Client: The target is the pesticin C-terminus-like muramidase from Bilophila wadsworthia.

Target sequence: MAIAMEFIRNFLKKWETRQLIGYIPCEKRNYRGAPGEGFEPIGQSGVTIATGLDLGQQTRGSLIRYGIVGTLFEKLSPYLEKTRYRAIDALRERTLAVTDEECTLIDDLVHADYVRQA

Starting binder: LKELLKRIKRVYKKLKKKYEYLRAYLKGLPPEDDPDFYPPPSDREAIYEVYIIIKKDLKFMKKIMKEFEKEMA

The predicted pose of the binder on its target:
Amino acid sequence: MAIAMEFIRNFLKKWETRQLIGYIPCEKRNYRGAPGEGFEPIGQSGVTIATGLDLGQQTRGSLIRYGIVGTLFEKLSPYLEKTRYRAIDALRERTLAVTDEECTLIDDLVHADYVRQA
Amino acid sequence: LKELLKRIKRVYKKLKKKYEYLRAYLKGLPPEDDPDFYPPPSDREAIYEVYIIIKKDLKFMKKIMKEFEKEMA
């Protein structure tokens, strides 16, 4: 085998745990911006990105605390504090997409903040 | 080895569905008067970048699955 097993495991974990396109956890199927109806958000869910970062539970202040700035901050801003059907409306108006690098940066910054609080 | 192949196949199926969704989204340019269906141009560029990453990773995963099946045969 030409590729190390650990590399394959990390590669799979990347795709099992992180999302590059914003979505909203919903009953039966998640909402990803498709046209139509029948999406019922679970609890107080908002637009979720990367490894489980729910923007509906985030504020401008929390993003600043993470160290999220610049164009990435502006990308995430429309979804902050919006949950349920307000989040659906926001995602219908504008699809949230982050690059591989942006996703990694979000994960790293949020993890670093979590470690600082421990 | 067999458990890892099952995991690879499961991830591949999920990622392929996402690929097909993004591909259809990019090919199905919205009517200009239906903004709820499609992102602004800058968001479309980011979606295209994600589409390319997923396409490349699907090809890589298919190659890995073939190598695993040969070693288990």

Consultant: All the structures and binding changes here are computed predictions, not laboratory measurements.

Client: Does lysine in place of the binder's Ile53 tend to improve or spoil binding?

Consultant: It improves predicted binding greatly. The starting binder has no reliable pose, whereas this one docks with Lys53, on its second helix, against target Trp15. Lysine's long hydrocarbon stem may suit that ring while its charge stays exposed, despite the target's similarly charged Lys14 nearby. This becomes the incumbent, the design to build on.

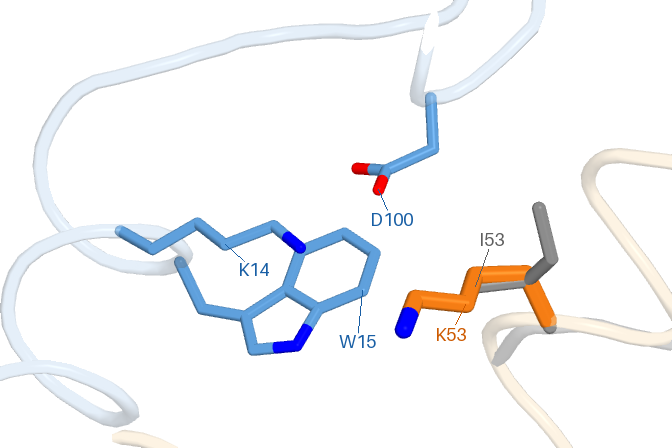
Lysine in place of Ile53, with the old side chain gray, the new one orange, and target Lys14, Trp15 and Asp100 blue. Dashes in these pictures mark polar contacts in a single prediction; some don't hold up in repeat predictions, and the text doesn't count them.

Client: Is isoleucine in place of Tyr38, with serine in place of Ala46, a gain or a loss?

Consultant: A predicted gain, and both substitutions carry forward. In the binder's loop, Tyr38 grazes target Gly33 and Ala34, while Ile38 has no lasting contact. Ser46 keeps alanine's packing against target Ala97 and adds a hydrogen bond to target Lys75, which also gains a salt bridge with binder Asp43. Those polar links may help, but neither substitution is tested alone.

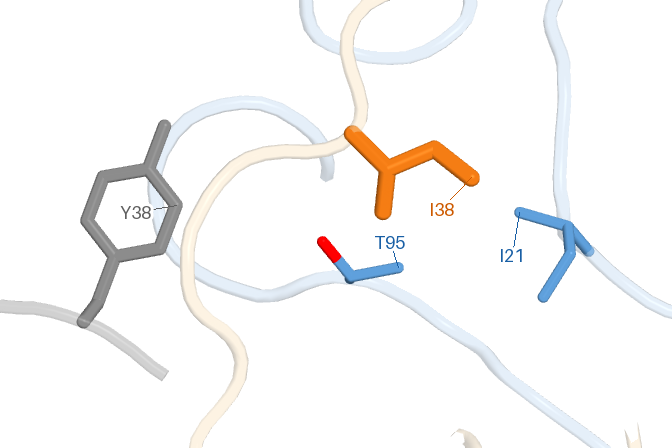
Isoleucine in place of Tyr38, with target Ile21 and Thr95 and the old binder laid onto the new pose.

Client: How would threonine in place of Ile8 and arginine in place of Lys63 change the interaction?

Consultant: They likely wouldn't change its predicted strength, so the incumbent stays. Binder Ile8 touches the target's Ile8 and Leu12; the smaller threonine keeps only Leu12, which apparently suffices. Neither side chain at 63 engages the target.

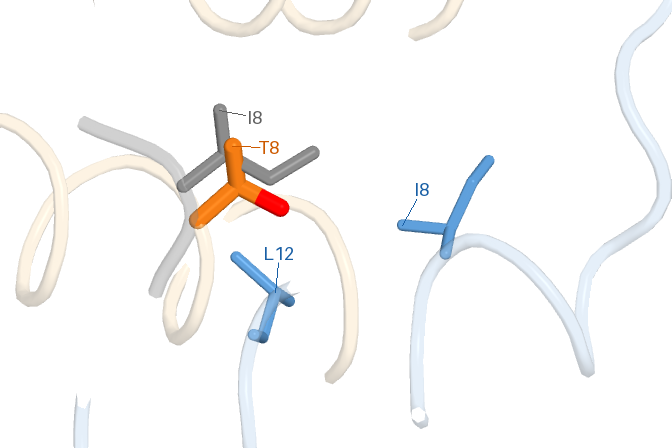
Threonine in place of binder Ile8, with target Ile8 and Leu12.

Client: If I drop valine in place of Leu15 from the panel, do I miss a better binder?

Consultant: No, drop it; predicted binding declines sharply. Both side chains, on the first helix, rest against target Trp15. Elsewhere, binder Val11 and Leu22 gain contacts, while Leu1 and Arg7 lose their packing against target Met5 and Glu16. The shorter side chain may shift how this helix sits.

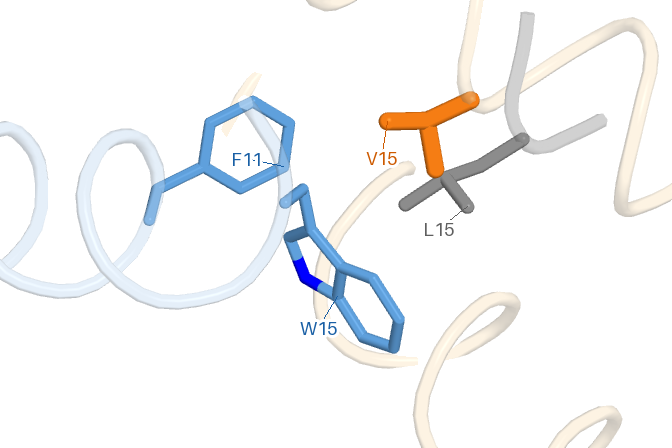
Valine in place of Leu15, with target Phe11 and Trp15.

Client: Relative to the incumbent, would glutamate in place of Tyr25 raise or lower binding?

Consultant: Neither, by prediction, so it is not kept. Tyr25 has no stable partner, whereas glutamate hydrogen-bonds to target Thr95. Other contacts come and go, and losses such as the salt bridge from binder Asp43 to target Lys75 may cancel the benefit.

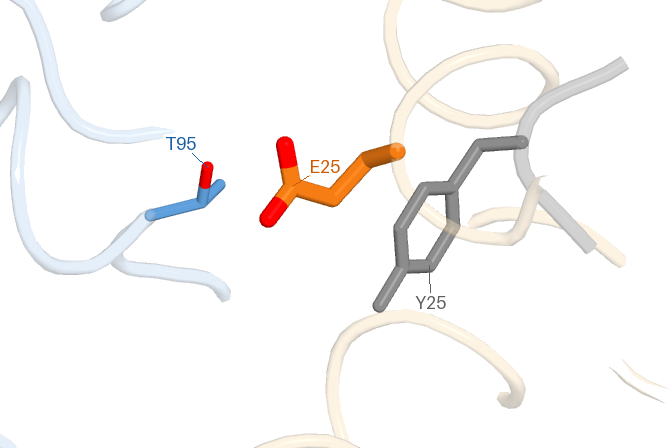
Glutamate in place of Tyr25, with target Thr95.

Client: Does arginine in place of Lys63, alone, improve or spoil binding?

Consultant: It seems to do neither in the predictions. The substitution preserves the charge at a position with no persistent target contact. A salt bridge appears between binder Lys53 and target Asp100, without evident benefit, and the incumbent stands.

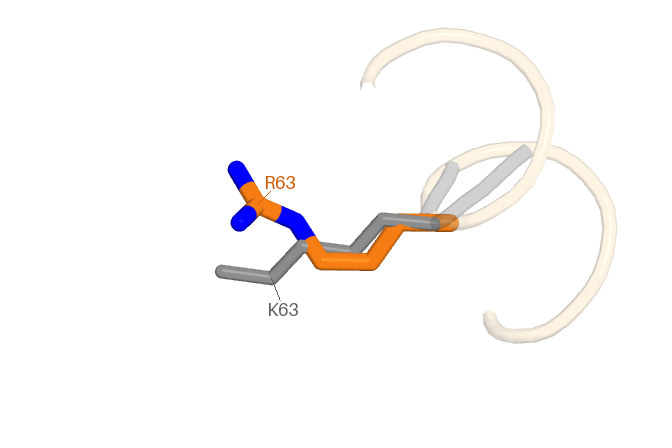
Arginine in place of Lys63, with no target residue close enough to draw.

Client: Is alanine in place of Glu49 a gain or a loss?

Consultant: A predicted wash, so it is set aside. Glu49, on the second helix, lies against target Thr99, which alanine only brushes. That packing seems to contribute little.

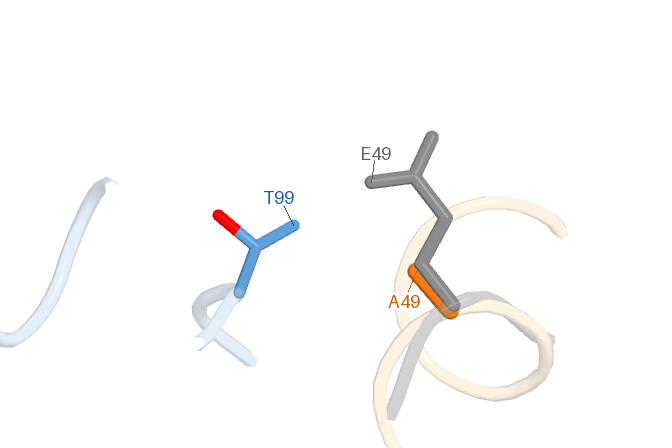
Alanine in place of Glu49, with target Thr99.

Client: How would binding change with glutamate in place of Lys6, threonine in place of Ile8, aspartate in place of Ser42 and isoleucine in place of Met65?

Consultant: It is predicted to weaken. Binder positions 6 and 65 stay off the target, 42 skims target Arg94 either way, and Thr8 gives up target Ile8, a loss tolerated earlier. The contacts don't explain this decline.

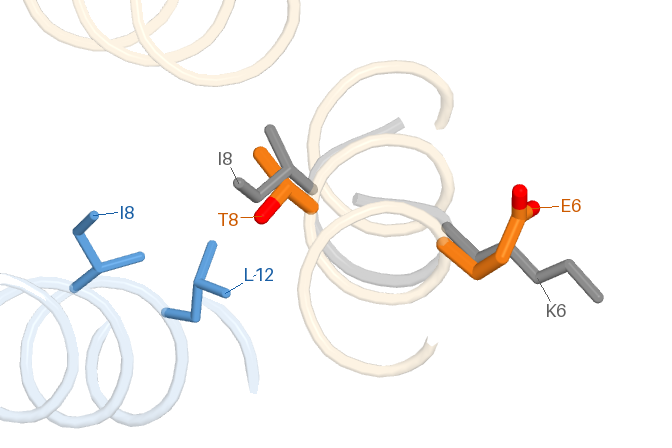
Threonine in place of binder Ile8 and glutamate in place of Lys6, with target Ile8 and Leu12.

Client: Would skipping tyrosine in place of Ile54 mean missing a better binder?

Consultant: No; modelled binding falls steeply. Ile54 sits against target Trp15, whereas tyrosine merely grazes target Leu20 and Ile21, and binder Lys53 loses Trp15 too. The larger ring probably cannot fit where the compact isoleucine does.

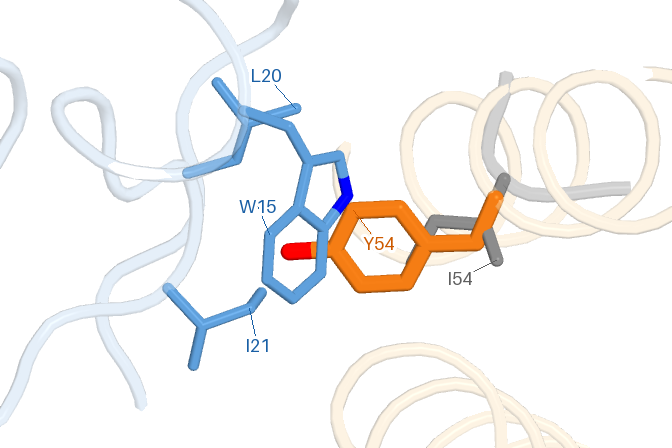
Tyrosine in place of Ile54, with target Trp15, Leu20 and Ile21.

Client: Would binding rise or fall with valine in place of Lys18, glutamine in place of Pro41, tyrosine in place of Ser46 and leucine in place of Ile47?

Consultant: It is expected to fall a long way, with no dependable pose left. In the incumbent, Lys18 and Ser46 hydrogen-bond to target Gln19 and Lys75, Ile47 meets target Ala97, and Pro41 brushes target Thr95. Removing those bonds or crowding serine's site could be responsible, but this round cannot separate the causes.

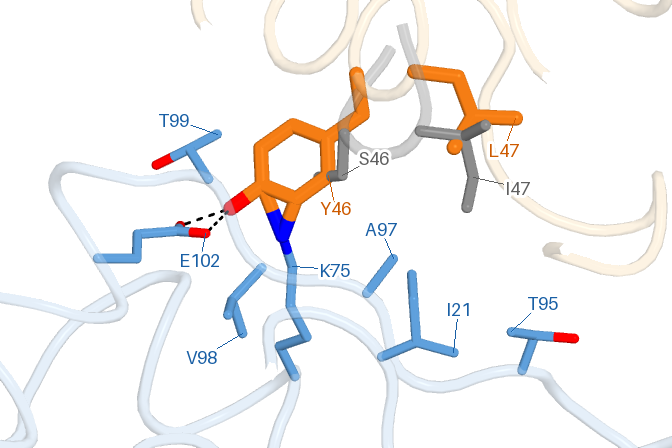
Tyrosine in place of Ser46 and leucine in place of Ile47, with target Ile21, Lys75, Thr95 and Ala97 among those drawn.

Client: Do phenylalanine in place of Tyr21, glutamate in place of Tyr25, alanine in place of Glu49 and leucine in place of Phe68 improve or spoil binding?

Consultant: They improve predicted binding, and all four enter the incumbent. Tyr21 has no firm contact, but Phe21 nestles against target Ile21, Arg32, Gly33, Ala34 and Thr95; without its hydroxyl, the ring may be easier to bury. Glu25 hydrogen-bonds to target Thr95, Ala49 skims target Thr99, and Leu68 gives up phenylalanine's contacts with target Met5 and Ile8. The substitutions at 25 and 49 are each neutral earlier, so Phe21 is a plausible contributor, though it is not isolated.

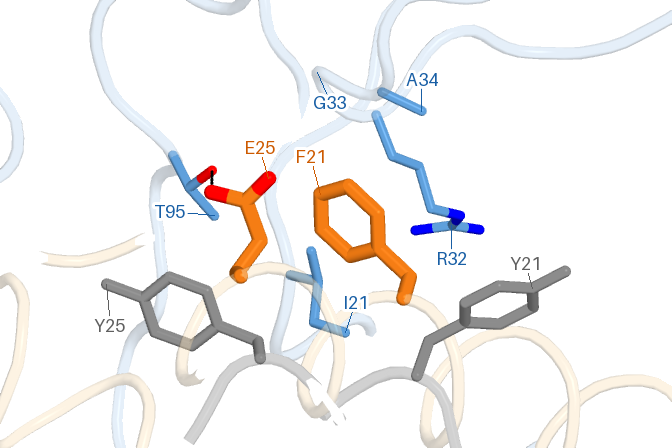
Phenylalanine in place of Tyr21 and glutamate in place of Tyr25, with target Ile21, Arg32, Gly33, Ala34 and Thr95.

Client: Is proline in place of Val11, with arginine in place of Leu22, a gain or a loss?

Consultant: A large predicted loss, with no credible docking. Val11 normally touches target Leu12 and Glu16, and Leu22 touches target Ile21. Proline may disrupt the first helix, while arginine brings charge to a hydrophobic contact; either could be enough.

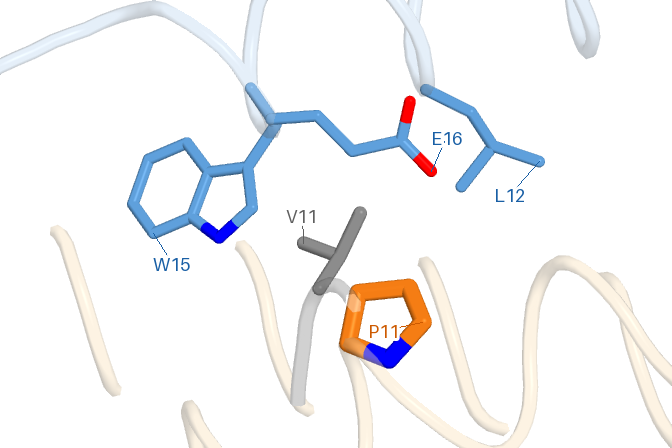
Proline in place of Val11, with target Leu12, Trp15 and Glu16.

Client: How would tyrosine in place of Val11, methionine in place of Leu15, proline in place of Phe21 and methionine in place of Leu22 change the interaction?

Consultant: They would weaken it severely, by prediction, leaving the pose uncertain. These binder positions form a helical face against target Leu12, Trp15 and Ile21. Proline removes the well-packed ring and may bend the helix, though the other substitutions could share the blame.

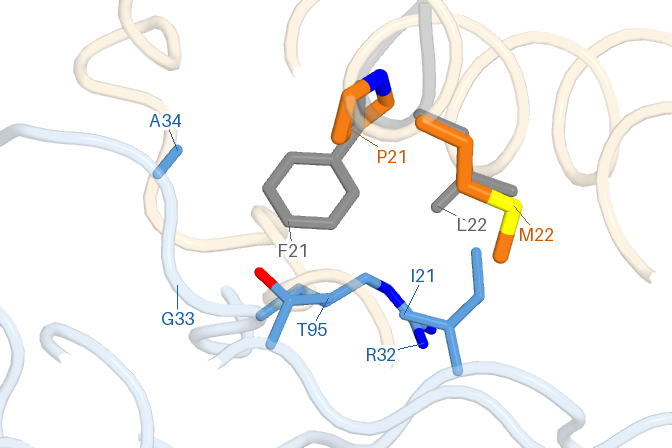
Proline in place of Phe21 and methionine in place of Leu22, laid onto the earlier design's pose, with target Ile21, Arg32, Gly33, Ala34 and Thr95.

Client: Do I miss a better binder by dropping the variant with leucine in place of Val11, lysine in place of Leu15, aspartate in place of Glu25 and alanine in place of Glu71?

Consultant: No; computed binding is far poorer, and no convincing pose remains. Lysine puts charge where Leu15 meets target Trp15, and aspartate may fall short of target Thr95. Leucine adds bulk by target Leu12, and alanine trims the side chain touching target Met1. No single cause can be picked out.

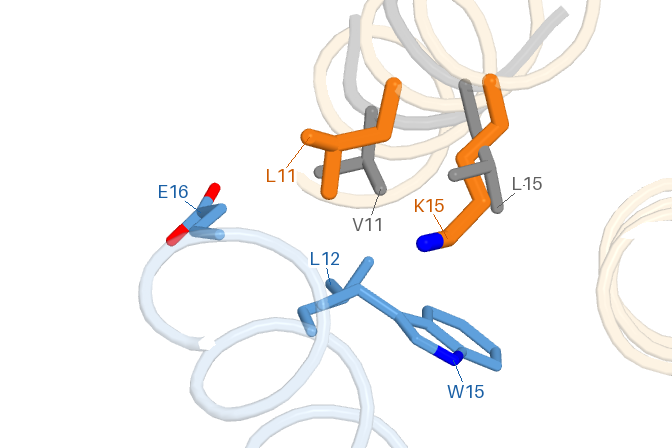
Leucine in place of Val11 and lysine in place of Leu15, with target Leu12, Trp15 and Glu16.

Client: On this incumbent, would threonine in place of Ile8 and arginine in place of Lys63 raise or lower binding?

Consultant: Neither; predicted binding holds level, and they are not adopted. Threonine preserves isoleucine's contact with target Leu12, and position 63 still has no partner.

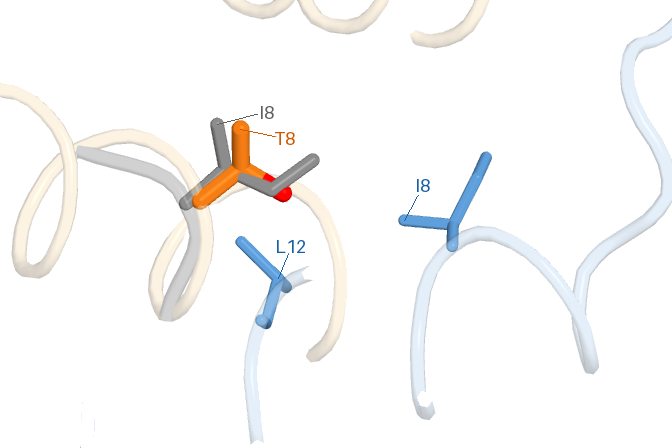
Threonine in place of binder Ile8, with target Ile8 and Leu12.

Client: Does valine in place of Leu15 improve or spoil binding now?

Consultant: It seems to do neither, in contrast to its earlier large predicted loss. Valine still meets target Trp15, which gains binder Val11 and loses binder Lys53. Perhaps the contacts around Phe21 now steady the helix enough to tolerate it. The incumbent keeps leucine.

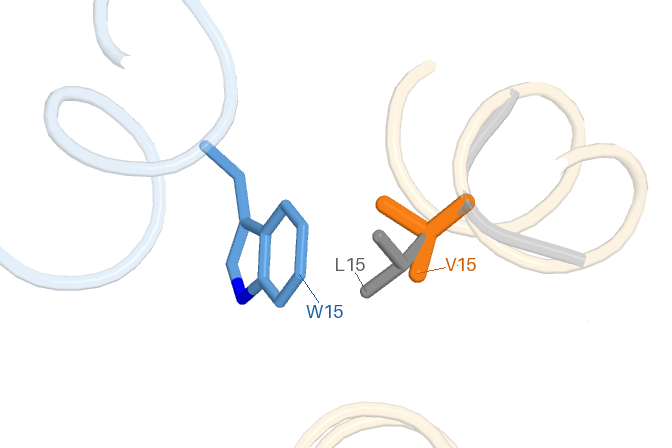
Valine in place of Leu15, with target Trp15.

Client: Is it a gain or a loss to put asparagine in place of Arg7, leucine in place of Val11, and tryptophan in place of both Ile54 and Met61?

Consultant: A heavy predicted loss, without a trustworthy pose. Asparagine cannot reproduce Arg7's salt bridge to target Glu16. Binder Val11, Ile54 and Met61 fit against target Leu12, Trp15 and Phe11 respectively, so enlarging them may overfill the interface. Charge and size effects are entangled here.

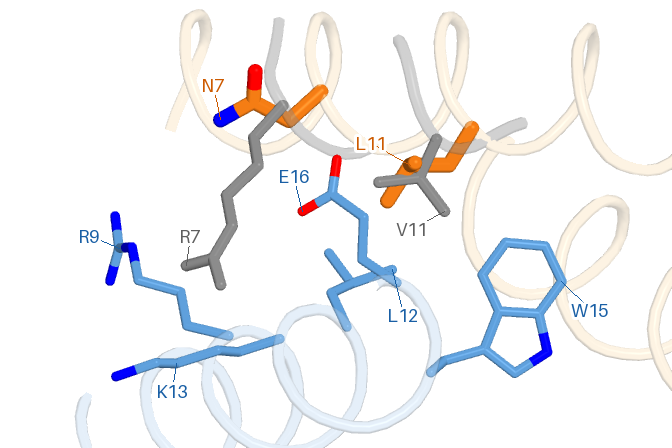
Leucine in place of Val11 and asparagine in place of Arg7, with target Arg9, Leu12, Lys13, Trp15 and Glu16.

Client: How would tyrosine in place of Glu25 change the interaction?

Consultant: It is predicted to weaken it, so glutamate stays. Tyrosine loses the hydrogen bond to target Thr95, and binder Lys18 and Phe21 come off target Ile21, although the binder's loop gains contacts. This round isolates Glu25: neutral when first tried, it matters now, possibly by helping to seat Phe21.

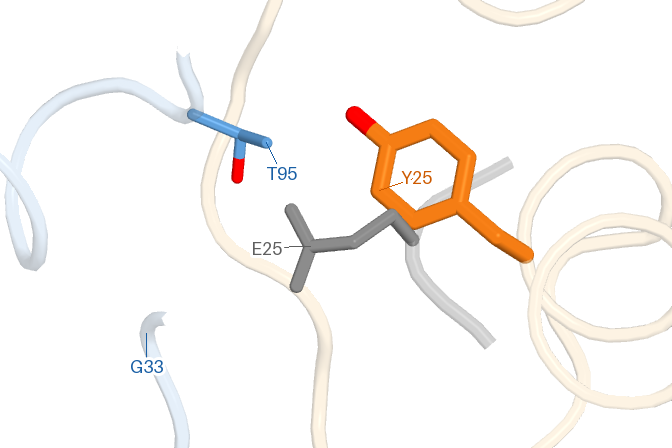
Tyrosine in place of Glu25, with target Gly33 and Thr95.

Client: Would leaving out valine in place of Leu15, paired with arginine in place of Lys66, cost me a better binder?

Consultant: No, it is predicted to bind about the same. Target Trp15 again keeps its contact with position 15 and trades binder Lys53 for Val11. Neither side chain at 66 holds on to the target.

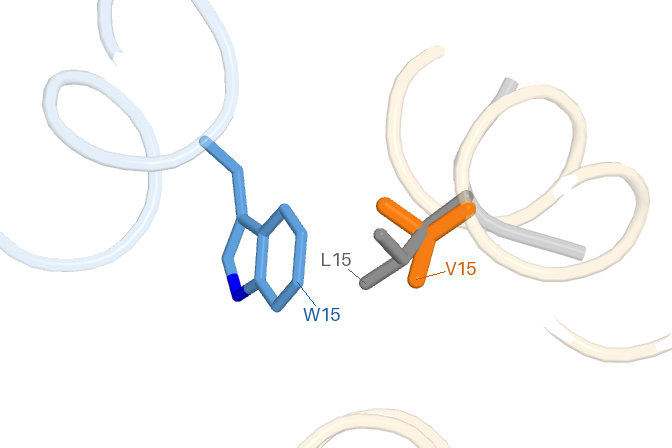
Valine in place of Leu15, with target Trp15.

Client: Which design comes out best overall?

Consultant: The incumbent from round eleven, with a confident modelled interface and far better predicted binding than the start. It carries Phe21, Glu25, Ile38, Ser46, Ala49, Lys53 and Leu68.

Final binder: LKELLKRIKRVYKKLKKKYEFLRAELKGLPPEDDPDFIPPPSDRESIYAVYIKIKKDLKFMKKIMKELEKEMA

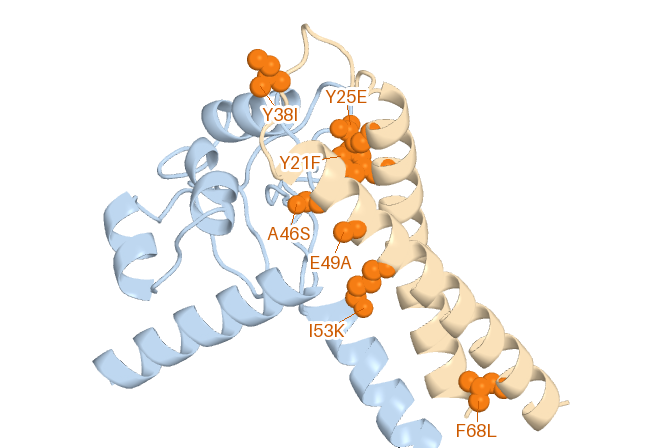
The whole final complex, with the target pale blue, the binder pale orange and side chains that differ from the start as orange spheres.

Client: What does this target want from a binder?

Consultant: The predictions favor surrounding target Trp15 with aliphatic side chains of moderate size, binder Leu15 and Ile54, alongside Lys53, the one substitution that helps greatly on its own. In the final model, binder Asp57 also hydrogen-bonds to that tryptophan, while Val11, Phe60 and Met61 cover the hydrophobic patch at target Leu12 and Phe11.

On the target's loops, they favor binder Phe21 and Leu22 against target Ile21, with Glu25 reaching target Thr95. Polar links complete the interface, from binder Arg7, Lys18, Asp43 and Ser46 to target Glu16, Gln19, Arg94 and Lys75 respectively.

Binder positions 8, 49, 63 and 66 tolerate the substitutions tried. The predictions argue against a bulky ring at 54 and, less certainly because those changes come in groups, against proline in the first helix, charge at 15 or 22, and extra bulk at 11, 46 or 61. Valine at 15 and glutamate at 25 behave differently as the design changes, so each needs judging in its own setting.